# Shaping a nanobody against HisH

The surface of HisH that this nanobody covers combines strands bearing aromatic and other nonpolar side chains, several loops, and a helix with positive charges. HisH is a subunit of bacterial imidazole glycerol phosphate synthase.

Target sequence: MLAILDYKAGNQTSVQRALNKLGIPNQITSDKEVLSKATGIIFPGVGAAGQAMDELTSGGLDELLKDLVQQKKPLLGICVGCQILLDYSEENDTQALSVIPGECRLFNPSWEDYEGVPIRVPHMGWNQIELKQDCILFKDIDPEAHFYFVHSYYPAPEEKYIIGETIYGRPFCSLHGREGLWAVQFHPEKSGRPGLKLLSNFYEYCKEVSDA

Starting nanobody (VHH): QVQLQESGGGLVQAGGSLRLSCTTSGFTFYNVEDSWFRQAPGEEREFVGAISSGPGITDYADSVEGRFTISRDNAKNTFYLQMNSLKTEDTAVYYCAREYIVLRGGGSLELQEVWGQGTQVTVSS

Modelled complex:
Amino acid sequence: MLAILDYKAGNQTSVQRALNKLGIPNQITSDKEVLSKATGIIFPGVGAAGQAMDELTSGGLDELLKDLVQQKKPLLGICVGCQILLDYSEENDTQALSVIPGECRLFNPSWEDYEGVPIRVPHMGWNQIELKQDCILFKDIDPEAHFYFVHSYYPAPEEKYIIGETIYGRPFCSLHGREGLWAVQFHPEKSGRPGLKLLSNFYEYCKEVSDA
Amino acid sequence: QVQLQESGGGLVQAGGSLRLSCTTSGFTFYNVEDSWFRQAPGEEREFVGAISSGPGITDYADSVEGRFTISRDNAKNTFYLQMNSLKTEDTAVYYCAREYIVLRGGGSLELQEVWGQGTQVTVSS
Repeated sequence: MLAILDYKAGNQTSVQRALNKLGIPNQITSDKEVLSKATGIIFPGVGAAGQAMDELTSGGLDELLKDLVQQKKPLLGICVGCQILLDYSEENDTQALSVIPGECRLFNPSWEDYEGVPIRVPHMGWNQIELKQDCILFKDIDPEAHFYFVHSYYPAPEEKYIIGETIYGRPFCSLHGREGLWAVQFHPEKSGRPGLKLLSNFYEYCKEVSDA
Repeated sequence: QVQLQESGGGLVQAGGSLRLSCTTSGFTFYNVEDSWFRQAPGEEREFVGAISSGPGITDYADSVEGRFTISRDNAKNTFYLQMNSLKTEDTAVYYCAREYIVLRGGGSLELQEVWGQGTQVTVSS
């Protein structure tokens, strides 16, 4: 069973519907015991980093998540959940969870696409991921698959945590973390077959680790 | 101010078909998901179906899958619920909803949700 963290940052229901389509047992919850017993945790979110951190800290979920990560509980961060796993975000000048070293930065609107046109902020639409390291989340996913992005700030983790990059004017990290702790800037729950496959691969990893 | 208005409800015999429309107005910066819900008298509002932004991925409640279809016409700022093989248990007030993102100062994104007023669907035997 995957637990979807409910910390009032939105989008949990969309993730749940994707898991239900895959036949993956899941629960949206903030209950500490349910989260501790879950096979893995999905940490979603849409919205501002400062508000997300306020919601996490007000319920003590920030300390719980850090404890679960220390205990090697598999975790997948999505969008805002991906960003606030880092140390800091320029959004709202936010001190974040500090689970993975790095920061989030606002896209530079002076960056230009291939045709020399300034990029728009936010980055919105379909884009690809170039893997910089092998990643089990991408097992059996077409290397040219596109994923859905909607964000103004991008993760800039320390280099050893960069797993995948995306080009939007310049390269930025779209997938960071390490085995068992992954974070994606895009929305797999809204990315069609490749996104569903990524979620399925995460669940399979969680089951394998739990059985070991 | 984003506003939604349902239309197309009415009385239909069991086995029949009906198409609901949800017309949107007002500024929508980023559309995340368009959805339909329904509420029968004395019941809680229940999910019927949704269509996501971008690739148009659809999702349906088990009770309507295979019978109902959601579609979108961006040129008309309208999304639809095609209801086929209607049953008396489909009788309810149907609501459309939109989940969307607003851009705030400093590039911050805020998730918003808006609902229509509802339209009655009555399926007679």

Residues are numbered sequentially along each chain, not by an antibody scheme. On the target, the strands contribute M124, W126, Y148, V150, H151 and Y153, the loops E91, P122, S152 and K190, and the helix R17 and K21. All structures and outcomes here are computed predictions, untested by experiment.

Each trial mutates the parent sequence, meaning the best design so far, and is compared with it. Mutations are always in the nanobody.

## The binding loops

Trial 1 combines P55W in CDR2 with I101Q and G107D in CDR3. The starting nanobody cannot be placed reliably on HisH, so the contacts of its residues are unknown. The variant is expected to be a weaker binder. It has no dependable pose either, and the effects of added bulk, polarity and charge cannot be separated.

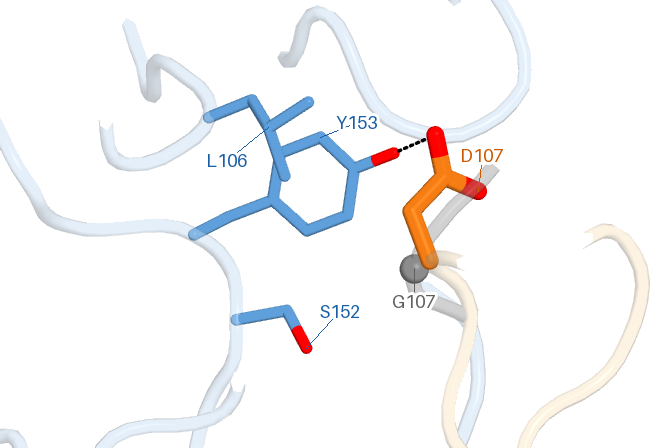
G107D is shown with the old residue in gray, the new one in orange, and target residues L106, S152 and Y153 in blue. In every panel, a dashed line is a polar contact in that particular model; the text follows the consensus of the predictions, so the two can differ.

Trial 2 makes N31L, replacing a polar amide in CDR1 with a nonpolar side chain of similar size. Predicted binding is about the same, and the parent sequence stays. The pose remains uncertain, leaving no contacts to interpret.

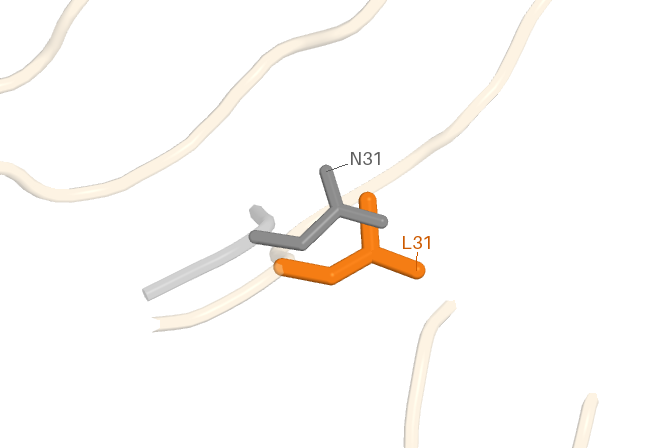
N31L is shown with no target residue near enough to draw.

In trial 3, V32Y puts a large ring into CDR1 while S108G removes a hydroxyl-bearing side chain from CDR3. A weaker binder is expected. Crowding or extra loop flexibility could be responsible, but there is no reliable structure to tell them apart.

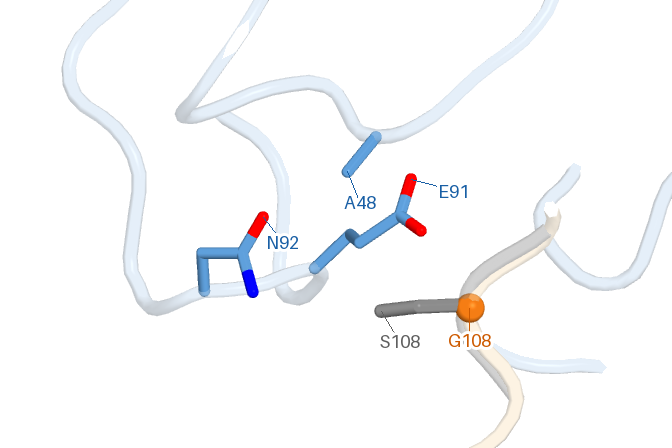
S108G appears with target residues A48, E91 and N92.

Trial 4 makes two conservative mutations in CDR1: Y30F removes a hydroxyl, and E33Q removes a negative charge. The pair is expected to give a weaker binder. Its placement is unresolved, and this trial alone cannot assign the loss to either mutation.

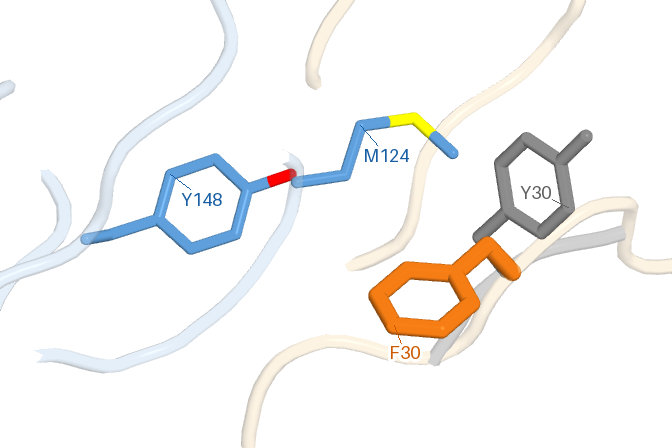
Y30F is shown near target M124 and Y148, with the old binder laid onto the new pose.

Trial 5 trims a CDR2 serine with S53G. This variant is expected to bind more weakly. No contacts can be assigned, though glycine generally loosens a backbone, which may make the loop costlier to order on binding.

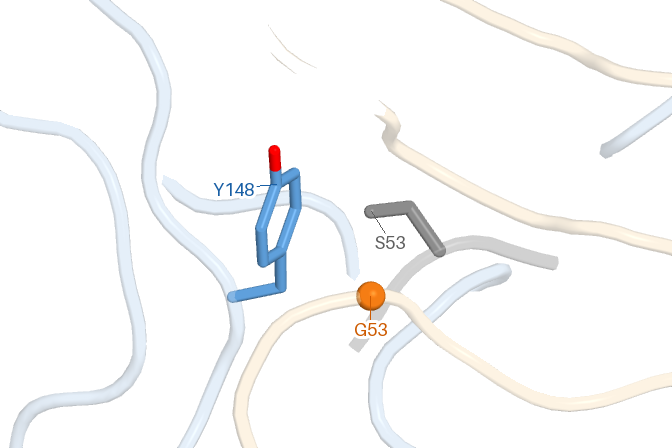
S53G appears with target residue Y148.

Trial 6 pairs P55Y in CDR2 with S108G in CDR3. The prediction is a weaker binder, again without a settled pose. Removing proline and introducing glycine both free the backbone, which is one possible explanation.

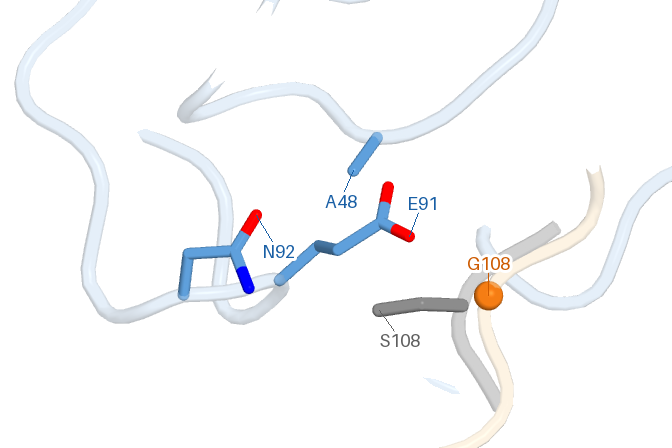
S108G is drawn beside A48, E91 and N92 of the target.

Trial 7 tests S108I alone, exchanging the small polar serine for a branched hydrocarbon. It is expected to be a weaker binder. Although its position on HisH is uncertain, the isolated mutation suggests that serine's size or hydroxyl matters here.

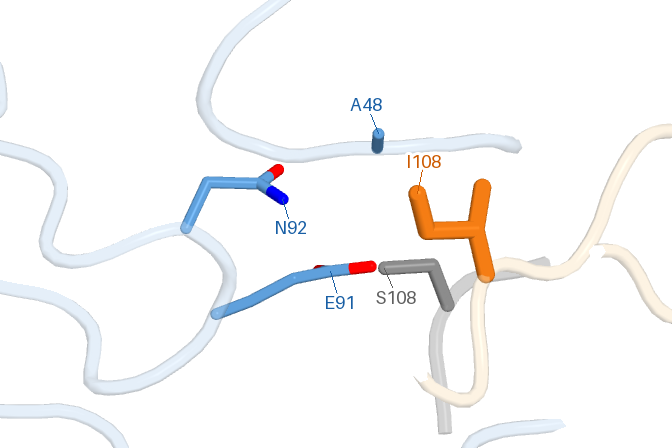
S108I is shown with target residues A48, E91 and N92.

## CDR1 and the surface facing it

Trial 8 introduces Y30E, putting an acid in place of a tyrosine whose contacts in the parent sequence are unknown. The variant is expected to bind about equally well and is not carried forward. It does have a modelled pose, in which E30 rests against target M124. A definable contact therefore need not mean stronger predicted binding.

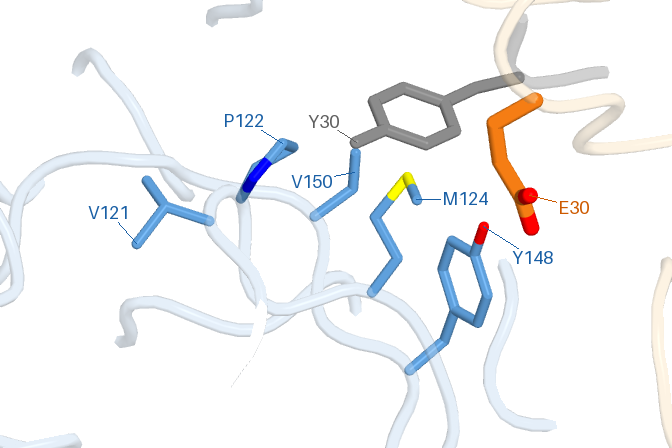
Y30E is shown among target residues V121, P122, M124, Y148 and V150.

Trial 9 makes E33Q by itself, keeping the side chain's shape while neutralizing it. The result is expected to be a weaker binder. There is no trustworthy pose, but so small a change points to a role for the negative charge. E33Q could also account for the loss in trial 4.

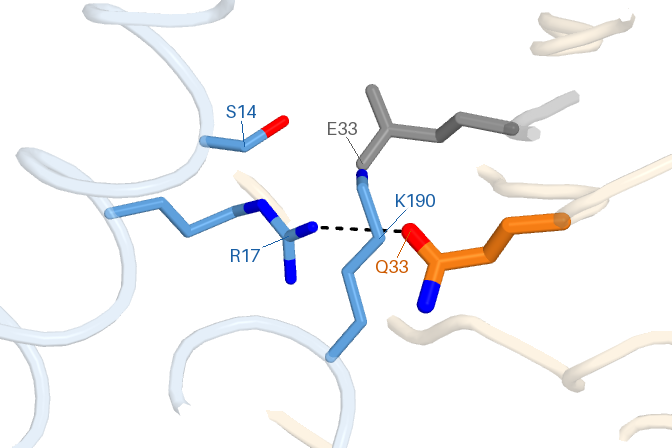
E33Q appears with target residues S14, R17 and K190.

Trial 10 turns an amide into an acid with N31D. This variant is expected to be a stronger binder, and it becomes the parent sequence. The nanobody now has a defined pose, although D31 only grazes target M124 and Y148. Such light contact does not explain the gain, which might instead come from loop shape or overall charge.

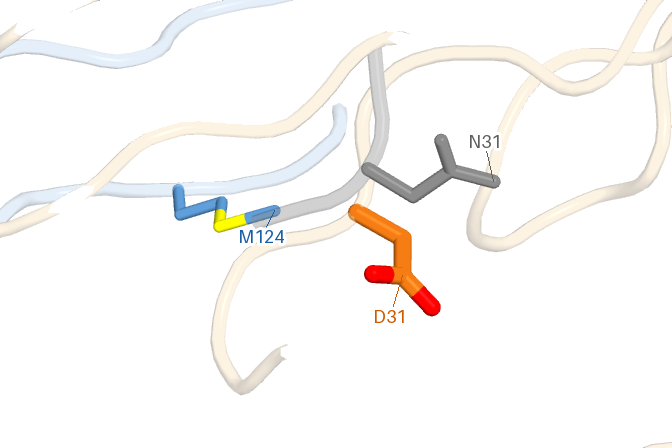
N31D is drawn with target residue M124.

## CDR3 beside the target's E91 loop

Trial 11 combines S52K, I101L and S108F. In the parent sequence, S52 of CDR2 has no lasting contact, I101 lies against target V150, and S108 forms a hydrogen bond with target E91. The variant is expected to be a much weaker binder, and it can no longer be placed reliably. Phenylalanine cannot make serine's hydrogen bond, a plausible cause, though the other mutations may contribute.

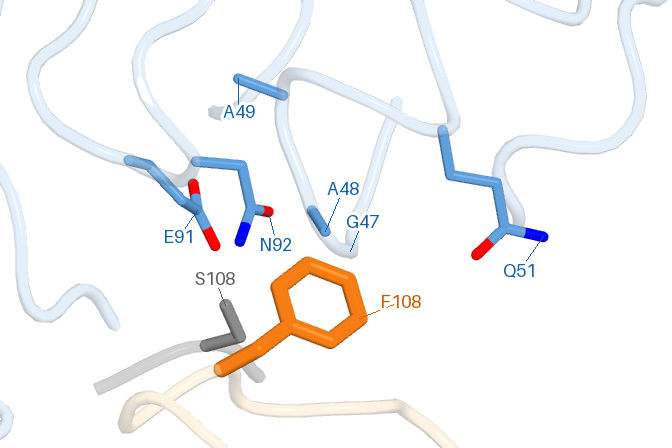
S108F is shown near target G47, A48, E91 and N92, with the variant laid onto the earlier design's pose.

Trial 12 makes V32Y and S108A, changing a valine that touches target K190 and the serine bonded to target E91. Much weaker binding is predicted, with no clear pose. Alanine should fit wherever serine does, so any harm at 108 would probably come from the missing hydroxyl. Tyrosine may also be too large for position 32.

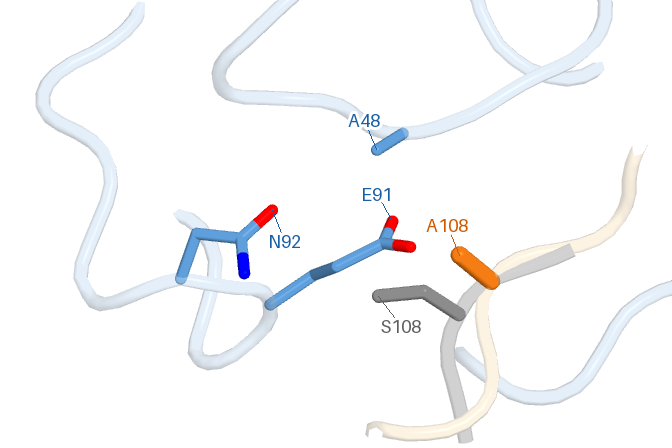
S108A appears beside target residues A48, E91 and N92.

Trial 13 joins D31L, at the residue that skims target M124 and Y148, with S108Y, at the partner of target E91. This combination is expected to be a much weaker binder, and its placement is uncertain. Tyrosine has a hydroxyl but holds it much farther from the backbone. A need for a short hydrogen-bond donor would fit every variant at 108, although only S108I tests that position alone.

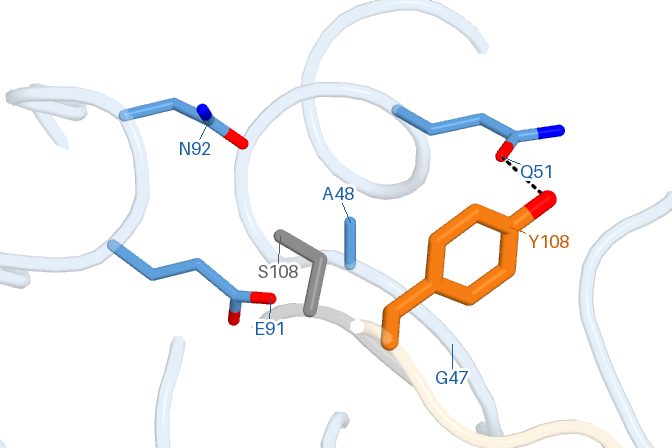
S108Y is drawn with target residues G47, A48, Q51, E91 and N92.

## The target's nonpolar strands

Trial 14 changes all three loops with Y30G, S52M and G106R. Beforehand, Y30 lies against target P122 and M124, S52 has no steady partner, and G106 makes a backbone hydrogen bond to target Y153. The variant is expected to be a much stronger binder, and all three mutations join D31 in the parent sequence.

M52 now nestles against target Y148 and K190, where its flexible, nonpolar side chain plausibly suits the aromatic ring and the lysine's hydrocarbon stem. R106 keeps the backbone bond to target Y153. G30 only brushes target M124, but the neighboring nanobody residue F29 takes up contact with target P122 and M124, while nanobody I101 loses its contact with target V150. The methionine is an attractive explanation for the gain, but no variant isolates it.

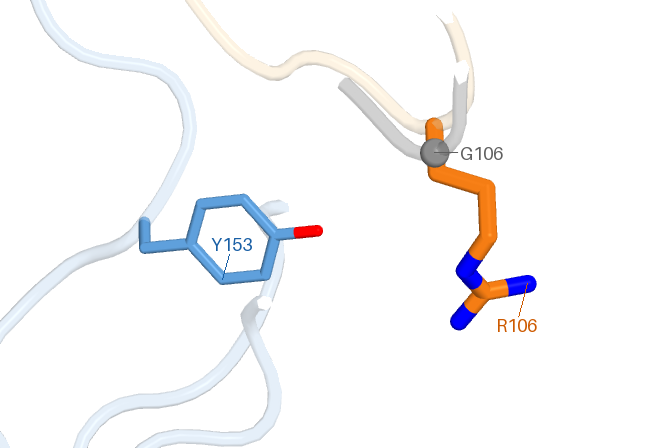
G106R is shown with target residue Y153.

Trial 15 makes P55T and L109Y. In CDR2, P55 sits against target W126, and in CDR3, L109 fits against target P122, V150 and H151. A much weaker binder is expected, so the parent sequence stays. The variant has no reliable pose. Proline rings often pair well with tryptophan, and tyrosine may overfill the space that leucine occupies, so either mutation could be at fault.

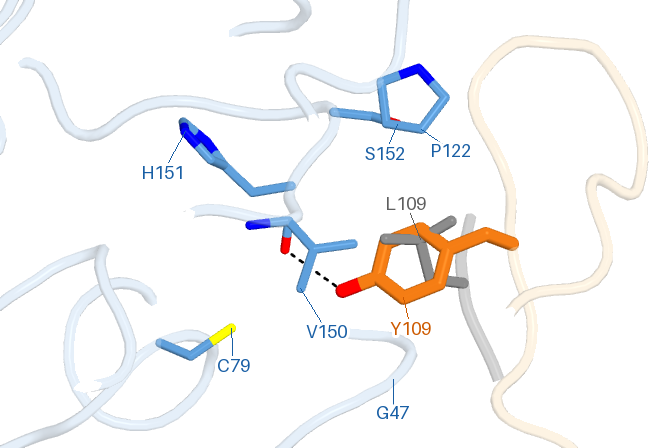
L109Y appears among target residues G47, C79, P122, V150, H151 and S152.

Trial 16 makes G30Y and D31L in CDR1. In the current parent sequence, G30 scarcely reaches target M124, and D31 has a hydrogen bond to target Y148. The variant is expected to be a stronger binder, and both mutations are kept.

Y30 again covers target P122 and M124, taking over from nanobody F29. L31 makes only glancing contact with target M124 and Y148, but its neighbor V32 gains packing against target Y148 and K190. Better nonpolar contact along the loop may outweigh the lost hydrogen bond. Leucine at 31 made little difference in trial 2, but that was in another background, so neither mutation can take sole credit.

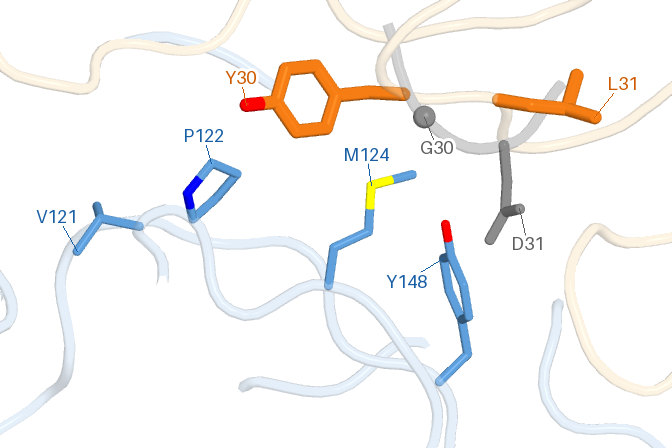
G30Y and D31L are shown with target residues V121, P122, M124 and Y148.

## The whole interface

The best design overall comes from trial 16 and differs from the start by N31L, S52M and G106R. It is expected to be a much stronger binder than the starting nanobody, and its interface is modelled with moderate confidence.

Final sequence: QVQLQESGGGLVQAGGSLRLSCTTSGFTFYLVEDSWFRQAPGEEREFVGAIMSGPGITDYADSVEGRFTISRDNAKNTFYLQMNSLKTEDTAVYYCAREYIVLRGRGSLELQEVWGQGTQVTVSS

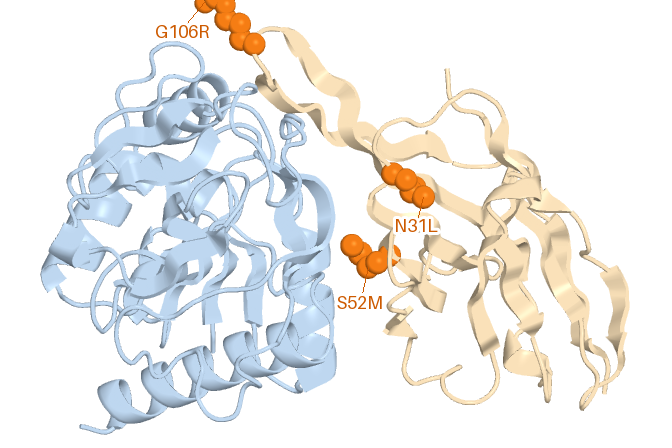
The final complex shows HisH in pale blue and the nanobody in pale orange, with side chains that differ from the start as orange spheres.

The predictions favor a binder that covers the target's exposed rings and hydrocarbon with nonpolar side chains. In CDR1, Y30 meets target P122 and M124. V32 and M52 share target Y148 and K190, while P55 and I57 of CDR2 cover target W126. In CDR3, I101 touches target V150 in the final model, L103 touches target P122, and L109 fits against target P122, V150 and H151.

They also favor acids opposite the target's positive charges. Nanobody E33 forms salt bridges with target R17 and K190, nanobody E99 with target K190, and nanobody D59 and E65 with target K21. Of these acids, only E33 is tested by mutation. CDR3 adds hydrogen bonds, from the small polar S108 to target E91 and through the backbone at 106 and 107 to target Y153 and S152, respectively.

Nanobody positions 30 and 31 accept varied chemistry, depending on the surrounding sequence. The predictions argue most directly against neutralizing E33, putting glycine at 53, or replacing S108 with a bulky nonpolar residue. Less directly, since the evidence comes from combined mutations, they favor keeping proline at 55 and avoiding large aromatic side chains at 32 and 109.